# Nanobody mutations against a MerR family regulator

The target is a MerR family transcriptional regulator from the Brucella/Ochrobactrum group.

Target sequence: MSMMTKREFLATSGLKGGTLEIWLRQEWIIPKRTAEGAVTFSDADIARARLIKELKKDFGANDAGVDVILHLLDQLHGMRRSLELLRVTLVEDRAKHGE

Starting nanobody, numbered sequentially rather than by an antibody scheme: QVQLVESGGGLVQAGGSLRLSCAASGSIRRLYVVGWYRQAPGKQRELVAAILPNVIPVYADSVKGRFTLSRDNAKNTVYLQMNSLKPEDTAVYYCNVEGYGDYWGQGTQVTVSS

Computed backbone of the complex, before any changes:
Amino acid sequence: MSMMTKREFLATSGLKGGTLEIWLRQEWIIPKRTAEGAVTFSDADIARARLIKELKKDFGANDAGVDVILHLLDQLHGMRRSLELLRVTLVEDRAKHGE
Amino acid sequence: QVQLVESGGGLVQAGGSLRLSCAASGSIRRLYVVGWYRQAPGKQRELVAAILPNVIPVYADSVKGRFTLSRDNAKNTVYLQMNSLKPEDTAVYYCNVEGYGDYWGQGTQVTVSS
């Protein structure tokens, strides 16, 4: 996993600083914060930024549209992750109790 | 931005109890899985308990009935109440919040002596 500074993230993503600040405030991008308080970005943040750009450019989504789409996608990922966690716990349960 | 801070670990005798806390600084609006994992020396990190918004918690079989996960949304804090602790519960416990990315705390040591 590659971790990058804000400067590196802006360079890699092609975002302007002002745009990133807006997206951070909207919680469209949520980077990590280190124990020292520094903000760091990952490849997941790069992928997220690319998705937002595509929604705006390719689909013409305004900010309200982007917000709704990201919310729905996050809920979908959450549902898939919930099913995976449940599946793992059920498999462990059956393996231990093979009675 | 998100930072997770665990607390409440320590040394406890078998049969005792501990309450772990995980406080999130920052917004968790788009972060949807909150859970606890643990890692004992020489072992892989394993799920202990997890909760999603509006879903009942799930627990690893080894902790069911002994551990209880709860959350305080006003404080962005998740708690793991650990009762009837056993030496095999000894591990570093990590808070995890998952969104489109994966967010971990630094871990808190729990040591259960026999």

Every structure and binding outcome here is a computed prediction, not a measurement.

## CDR contacts around the target's Arg81 and Glu27

Problem, round 1. The starting nanobody is the first reference, the design to beat. Its Arg29 forms salt bridges with target Glu27 and Asp67, Tyr32 lies against target Asp74 and Gly78, and Glu98 pairs with target Arg81. Does mutating Arg29 to Ser, Tyr32 to Gln and Glu98 to Phe weaken binding?

Solution. Yes, predicted binding falls sharply. No reliable pose emerges to show which mutation is responsible.

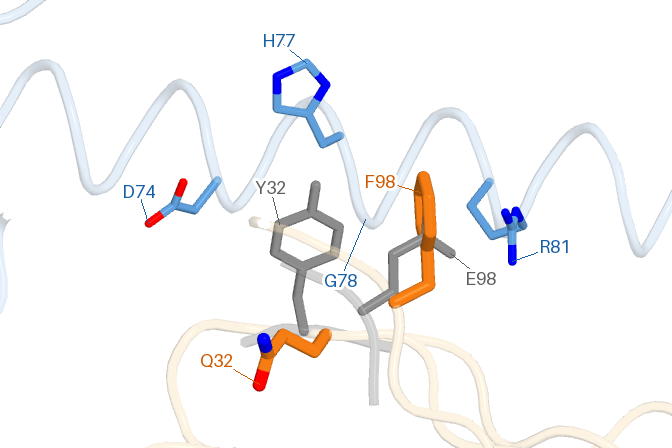
Glu98 to Phe and Tyr32 to Gln near target Asp74 and Arg81, with old side chains gray, new ones orange and target residues blue. In every panel, a dashed line is a polar contact in that particular model; the text goes by what most predictions agree on, which may be fewer bonds.

Problem, round 2. Would Glu98 to Phe alone, giving up its salt bridge to target Arg81, make the binder better?

Solution. Probably, yes, and this becomes the reference. Phe98 rests against target His77, Gly78 and Arg81, while binder Asp102 takes over the salt bridge. The glycine likely leaves room on the helix surface for a ring.

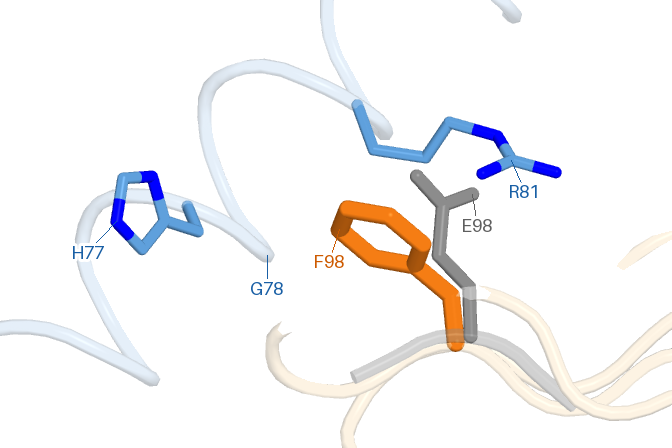
Glu98 to Phe beside target His77, Gly78 and Arg81.

Problem, round 3. Binder Leu52 touches target Ser82 and Leu86, and Tyr100 hydrogen-bonds to target Asp45 and the Ile30 backbone. Which way does affinity move with Leu52 to Gln and Tyr100 to Val?

Solution. Steeply downward in the prediction, with no dependable pose. Valine cannot make tyrosine's side-chain hydrogen bonds and glutamine is more polar than leucine, so either could contribute.

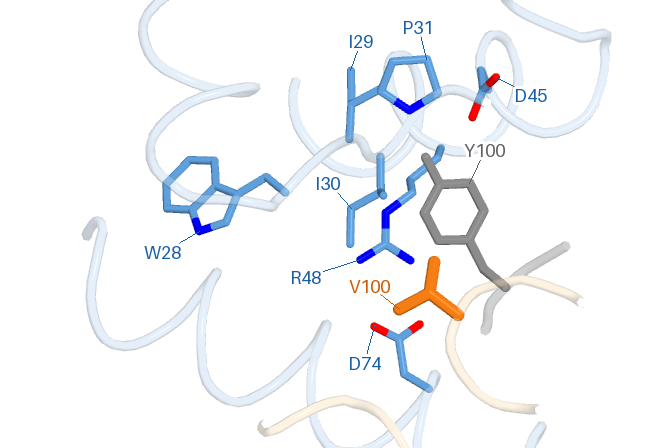
Tyr100 to Val near target Ile30, Asp45 and Arg48.

Problem, round 4. Binder Arg29 pairs with target Glu27 and Asp67, Gly99 grazes target His77, and Tyr103 contacts target Ile30 and Lys32. What is the net effect of Arg29 to Val, Gly99 to Glu and Tyr103 to Ala?

Solution. A large predicted loss in binding. The variant cannot be placed reliably, though removing both salt bridges and an aromatic ring is a plausible cause.

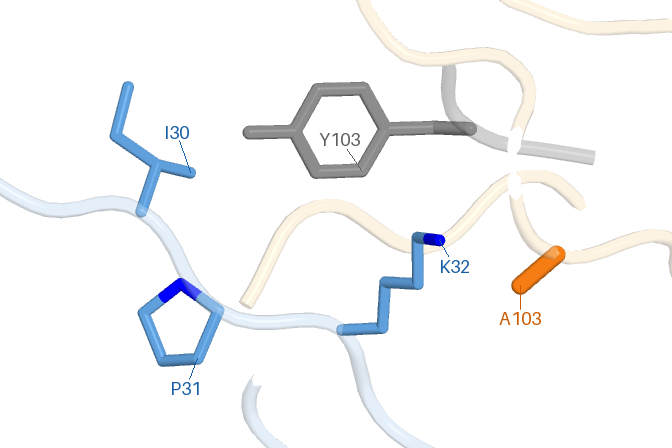
Tyr103 to Ala, overlaid on the reference pose, near target Ile30, Pro31 and Lys32.

Problem, round 5. Binder Arg30 forms a salt bridge with target Asp67, and Phe98 covers target Gly78. Is binding enhanced by Arg30 to Tyr with Phe98 to Met?

Solution. No, modelled binding is greatly diminished and the pose is uncertain. The lost charge pair, the lost ring at 98, or both may matter.

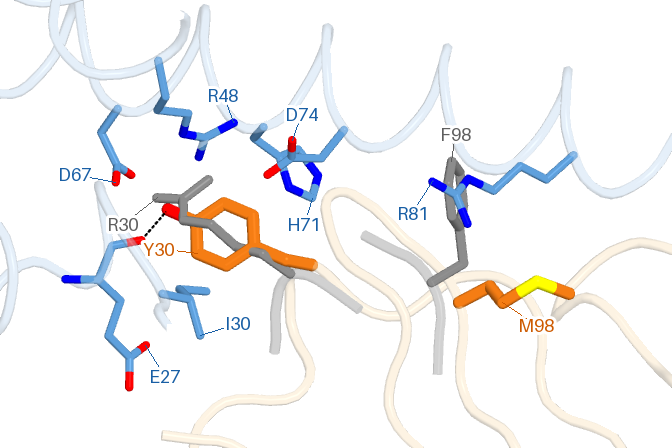
Arg30 to Tyr and Phe98 to Met with target Glu27, Asp67 and Arg81.

Problem, round 6. Binder Val33 touches target Gly78 and Arg81, Leu52 meets target Ser82 and Leu86, and Asp102 pairs with target Arg81. Does mutating Val33 to Met, Leu52 to Tyr and Asp102 to Trp weaken binding?

Solution. Yes, severely, the prediction says. There is no trustworthy pose, but three larger side chains may crowd the helix, and tryptophan cannot keep the salt bridge.

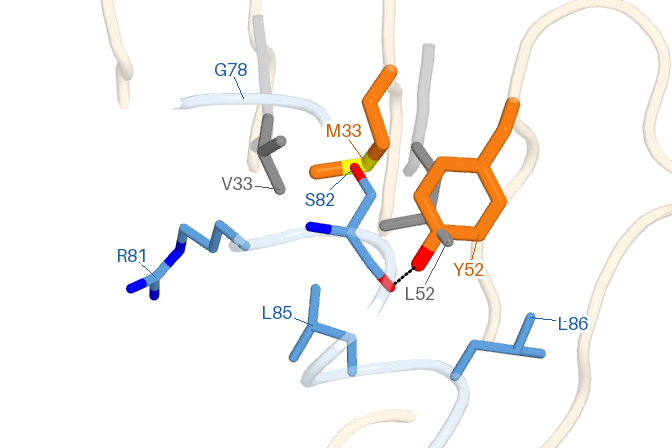
Leu52 to Tyr and Val33 to Met along target Arg81, Ser82 and Leu86.

## Side chains facing the target's Asp45 and Asp74

Problem, round 7. Binder Ser27 hydrogen-bonds to target Glu27, Gly99 skims target His77, and Tyr100 bonds to target Ile30 and Asp45. Would Ser27 to Asp, Gly99 to Leu and Tyr100 to Phe improve the binder?

Solution. Probably not; it looks far worse and finds no convincing pose. Possible reasons include placing an acid beside target Glu27 and removing the tyrosine hydroxyl.

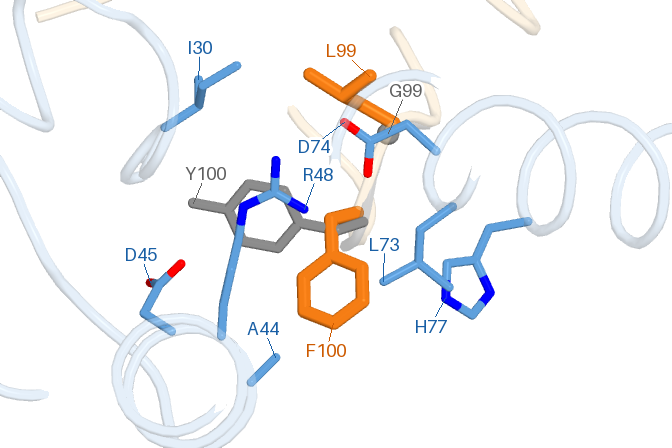
Tyr100 to Phe and Gly99 to Leu near target Ile30, Asp45 and His77.

Problem, round 8. Binder Tyr32 now hydrogen-bonds to target His71 and leans on Asp74 and Gln75. Which way does affinity move with Tyr32 to Phe?

Solution. Predicted affinity stays about level, so the reference stands. Phe32 loses target His71 but keeps the other two contacts, suggesting that this hydroxyl is dispensable.

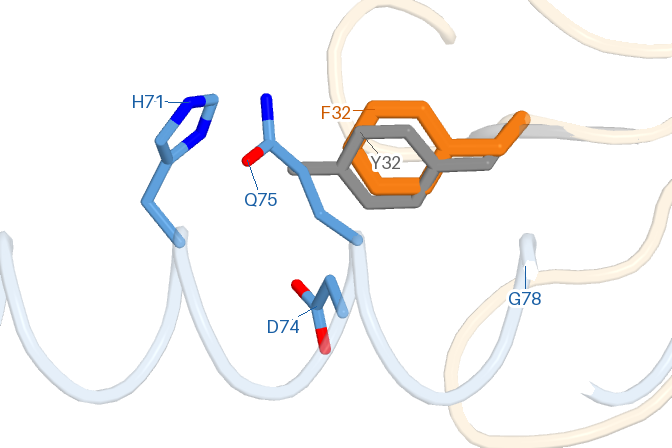
Tyr32 to Phe beside target His71, Asp74 and Gln75.

Problem, round 9. Binder Gly101 only brushes target Ala44. What is the net effect of Gly101 to Gln?

Solution. A predicted gain in binding, and the mutation is kept. Gln101 lies against target Lys32 and Ala44 and hydrogen-bonds to Ser42, Asp45 and the Ile30 backbone. An amide both donates and accepts hydrogen bonds, which likely suits this polar patch and outweighs the bonds lost by binder Val2 and Gln3.

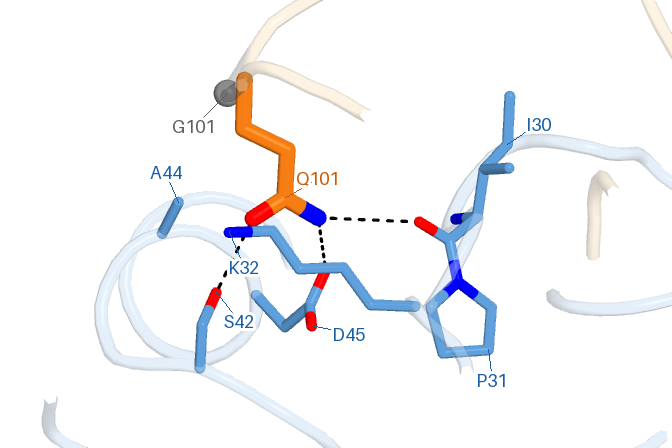
Gly101 to Gln among target Ile30, Lys32, Ser42 and Asp45.

Problem, round 10. Binder Tyr32 bonds to target His71, Tyr59 scarcely reaches target Thr89, and Tyr100 nestles among target Ile30, Ala44, Asp45 and Arg48. Is binding enhanced by Tyr32 to Gln, Tyr59 to Leu and Tyr100 to Gln?

Solution. No, it is predicted to be much diminished, with no settled pose. Losing the well-connected Tyr100 is a suspect, but this round does not isolate it.

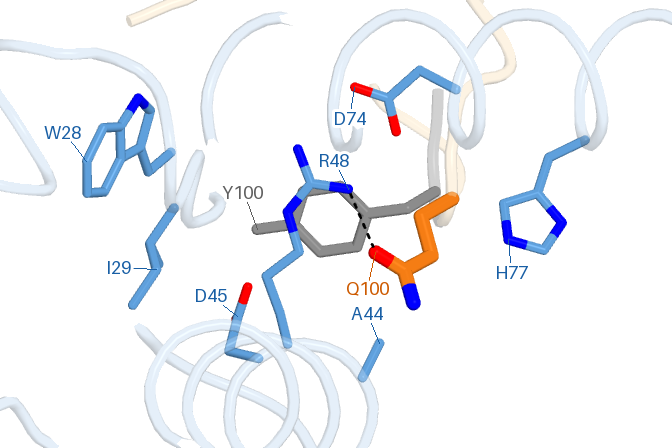
Tyr100 to Gln near target Ala44, Asp45 and Arg48.

## The end of CDR3 and the target's Ile30

Problem, round 11. Binder Asp102 pairs with target Arg81, while Tyr103 bonds to the target's Ile30 backbone and touches Lys32. Does mutating Asp102 to Asn and Tyr103 to Ser weaken binding?

Solution. Yes, computed binding drops heavily. The new contacts are uncertain, but asparagine lacks the charge and serine the reach that the old contacts probably need.

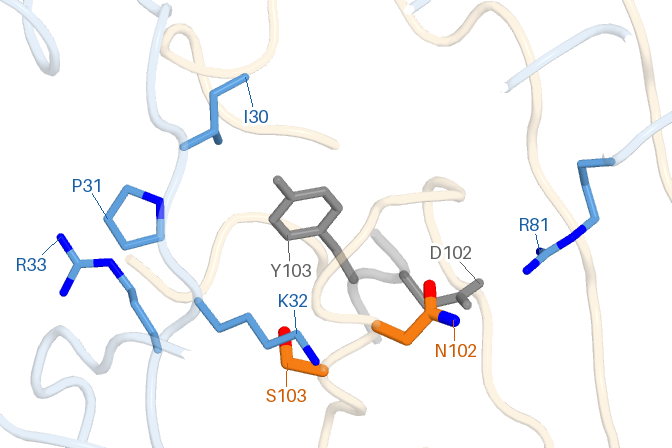
Asp102 to Asn and Tyr103 to Ser, overlaid on the reference pose, with target Ile30, Lys32 and Arg81.

Problem, round 12. Binder Leu52 meets target Ser82, Leu85 and Leu86, Tyr59 grazes target Thr89, and Tyr103 contacts target Ile30 and Lys32. Would Leu52 to Tyr, Tyr59 to Phe and Tyr103 to Met make a better binder?

Solution. Probably not; it looks much worse and cannot be positioned with confidence. Extra bulk at 52 or the missing ring at 103 could be responsible.

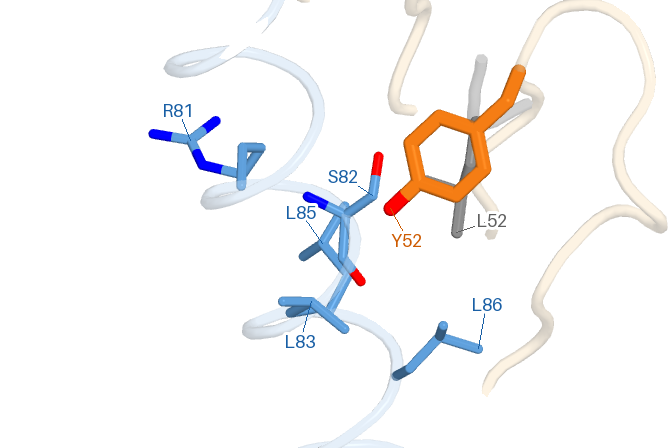
Leu52 to Tyr, overlaid on the reference pose, near target Ser82, Leu85 and Leu86.

## The target helix from His71 to Ser82

Problem, round 13. Binder Tyr32 contacts target His71, Asp74 and Gln75. Which way does affinity move with Tyr32 to Ala?

Solution. Downward, by prediction. Ala32 reaches only target Gln75, and binder Ser27 loses target Glu27, although a few contacts form elsewhere. Since phenylalanine is tolerated, size probably matters more here than the hydroxyl.

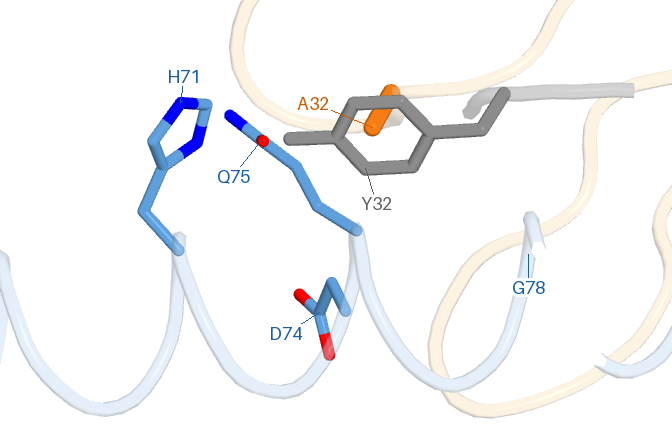
Tyr32 to Ala beside target His71, Asp74 and Gln75.

Problem, round 14. Binder Tyr32 holds those same contacts, Pro53 lightly touches target Gly78 and Ser82, and Gly99 brushes target His77. What is the net effect of Tyr32 to Gln, Pro53 to Val and Gly99 to Ile?

Solution. A gain in modelled binding, so all three join the reference. Gln32 lies along target Asp74, Gln75 and Gly78. Val53 touches target Met79, and its backbone bonds to Ser82, while Ile99 meets target Ile30.

Added hydrophobic contact may help, as may the backbone NH that proline lacks, but no mutation earns the credit alone. Gln32 also appears in two poor variants, so a bad combination need not condemn each member.

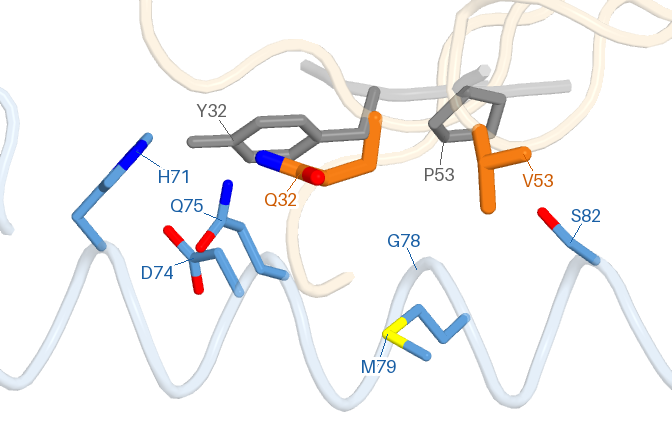
Tyr32 to Gln and Pro53 to Val along target Asp74, Gln75, Met79 and Ser82.

## The CDR3 tip and the interface rim

Problem, round 15. Binder Tyr100 bonds to target Ile30 and Asp45 and presses against Ala44 and Arg48. Is binding enhanced by Tyr100 to Gly?

Solution. No, expected binding is diminished. Gly100 only grazes target Asp74 and His77, and binder Gln101 loses its contacts with target Ile30 and Ala44. The tyrosine seems to support its neighbour too.

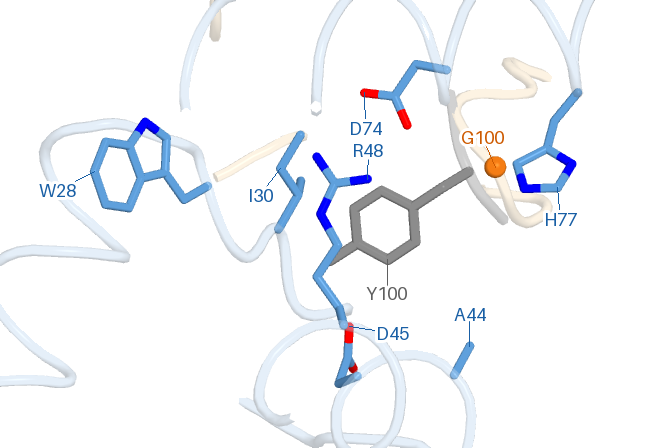
Tyr100 to Gly near target Ile30, Asp45 and Arg48.

Problem, round 16. Binder Ser27 now makes only marginal contact with target Glu27. Does Ser27 to Arg weaken binding?

Solution. No, predicted binding looks unaffected, and the reference keeps serine. Arg27 gains a salt bridge to target Glu27, perhaps offset by the cost of shedding water and immobilising a long side chain.

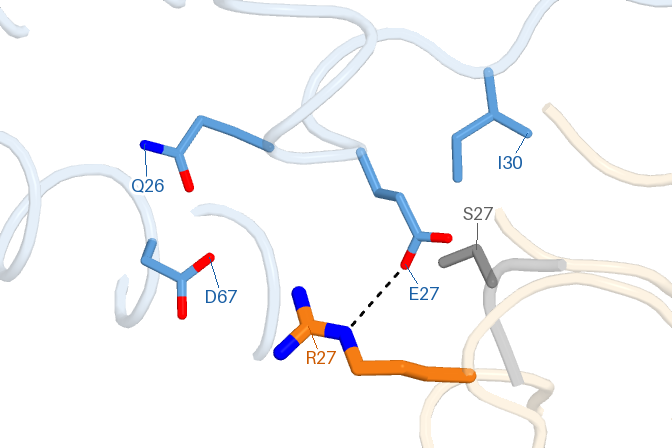
Ser27 to Arg near target Gln26, Glu27 and Asp67.

Problem, round 17. Binder Gln32 rests on target Asp74, Gln75 and Gly78, and Gln101 bonds to target Ile30, Ser42 and Asp45. Would Gln32 to Tyr with Gln101 to Arg improve the binder?

Solution. Probably not; it looks unchanged, and both glutamines stay. Tyr32 hardly touches the helix, while Arg101 trades the hydrogen-bond network for a salt bridge with target Asp45. New hydrogen bonds from the binder framework may help balance the losses.

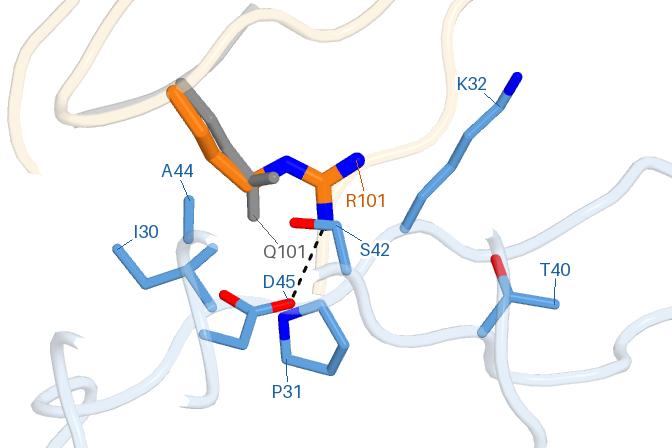
Gln101 to Arg near target Ser42, Ala44 and Asp45.

Problem, round 18. Binder Leu31 and Val55 have no consistent contact with the target. Which way does affinity move with Leu31 to Ile and Val55 to Asp?

Solution. Upward in the prediction, and both are kept. Neither new residue contacts the target steadily, so direct contacts do not explain the gain. Elsewhere, binder Arg30, Val58 and Asp61 gain packing while Val2 and Val33 lose some, possibly reflecting a small shift in fit.

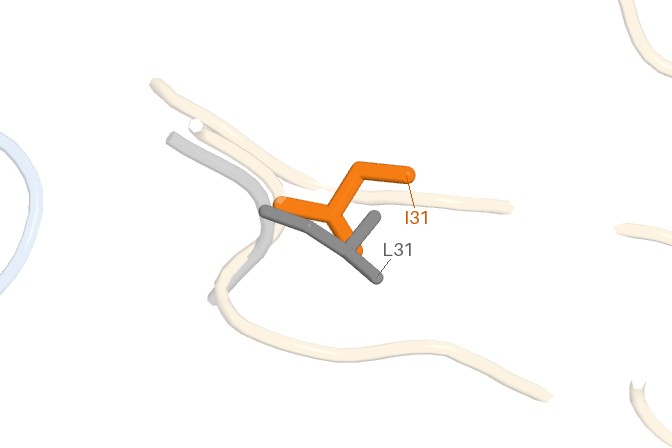
Leu31 to Ile, with no target residue near enough to draw.

Problem, round 19. Binder Tyr100 still hydrogen-bonds to target Ile30 and Asp45. What is the net effect of Tyr100 to Met?

Solution. A predicted loss in binding, so tyrosine stays. Met100 touches target Ala44 and Arg48 but makes neither hydrogen bond, and binder Gln101 loses its bond to target Ile30. Hydrophobic bulk alone appears insufficient.

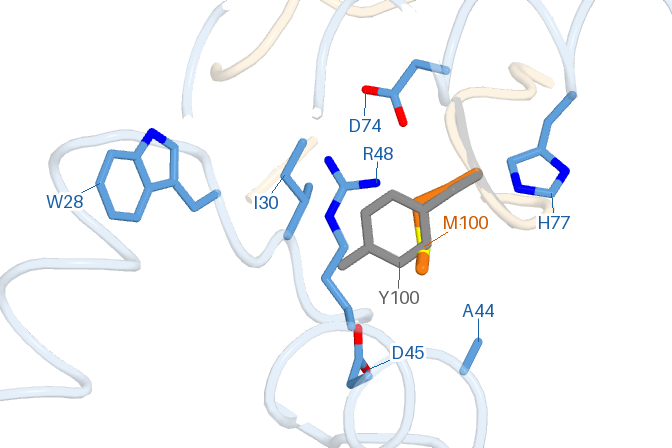
Tyr100 to Met near target Ile30, Ala44, Asp45 and Arg48.

## The whole interface

The best design, predicted to bind far better than the start, carries Leu31 to Ile, Tyr32 to Gln, Pro53 to Val, Val55 to Asp, Glu98 to Phe, Gly99 to Ile and Gly101 to Gln.

Final sequence: QVQLVESGGGLVQAGGSLRLSCAASGSIRRIQVVGWYRQAPGKQRELVAAILVNDIPVYADSVKGRFTLSRDNAKNTVYLQMNSLKPEDTAVYYCNVFIYQDYWGQGTQVTVSS

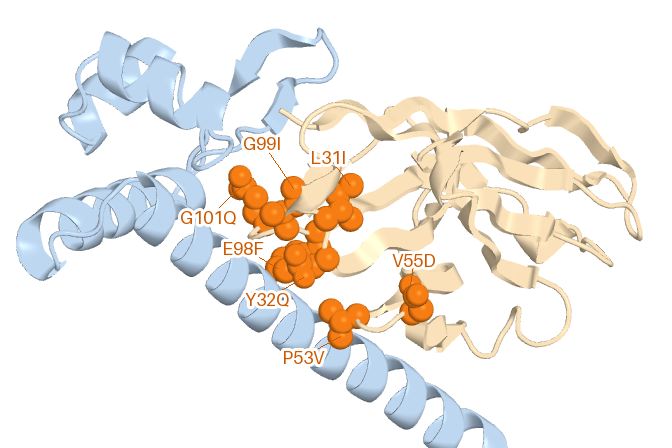
The final complex, with the target pale blue, the binder pale orange and side chains that differ from the start as orange spheres.

The predictions most clearly favor three residues in the binder's CDR3: phenylalanine at 98 against the helix around target Gly78, tyrosine at 100 linking target Ile30 and Asp45, and a long polar side chain such as glutamine at 101. Binder position 32 accepts an aromatic ring or, in combination, glutamine.

Evidence from combined mutations is less certain. It favors aliphatic side chains at binder positions 52, 53 and 99, and Ile31 together with Asp55. It also favors keeping the binder's Tyr103, its Arg29 and Arg30 facing target acids, and its Asp102 facing target Arg81.

The predictions argue against shrinking binder position 32 to alanine, replacing Tyr100, or removing several established contacts at once.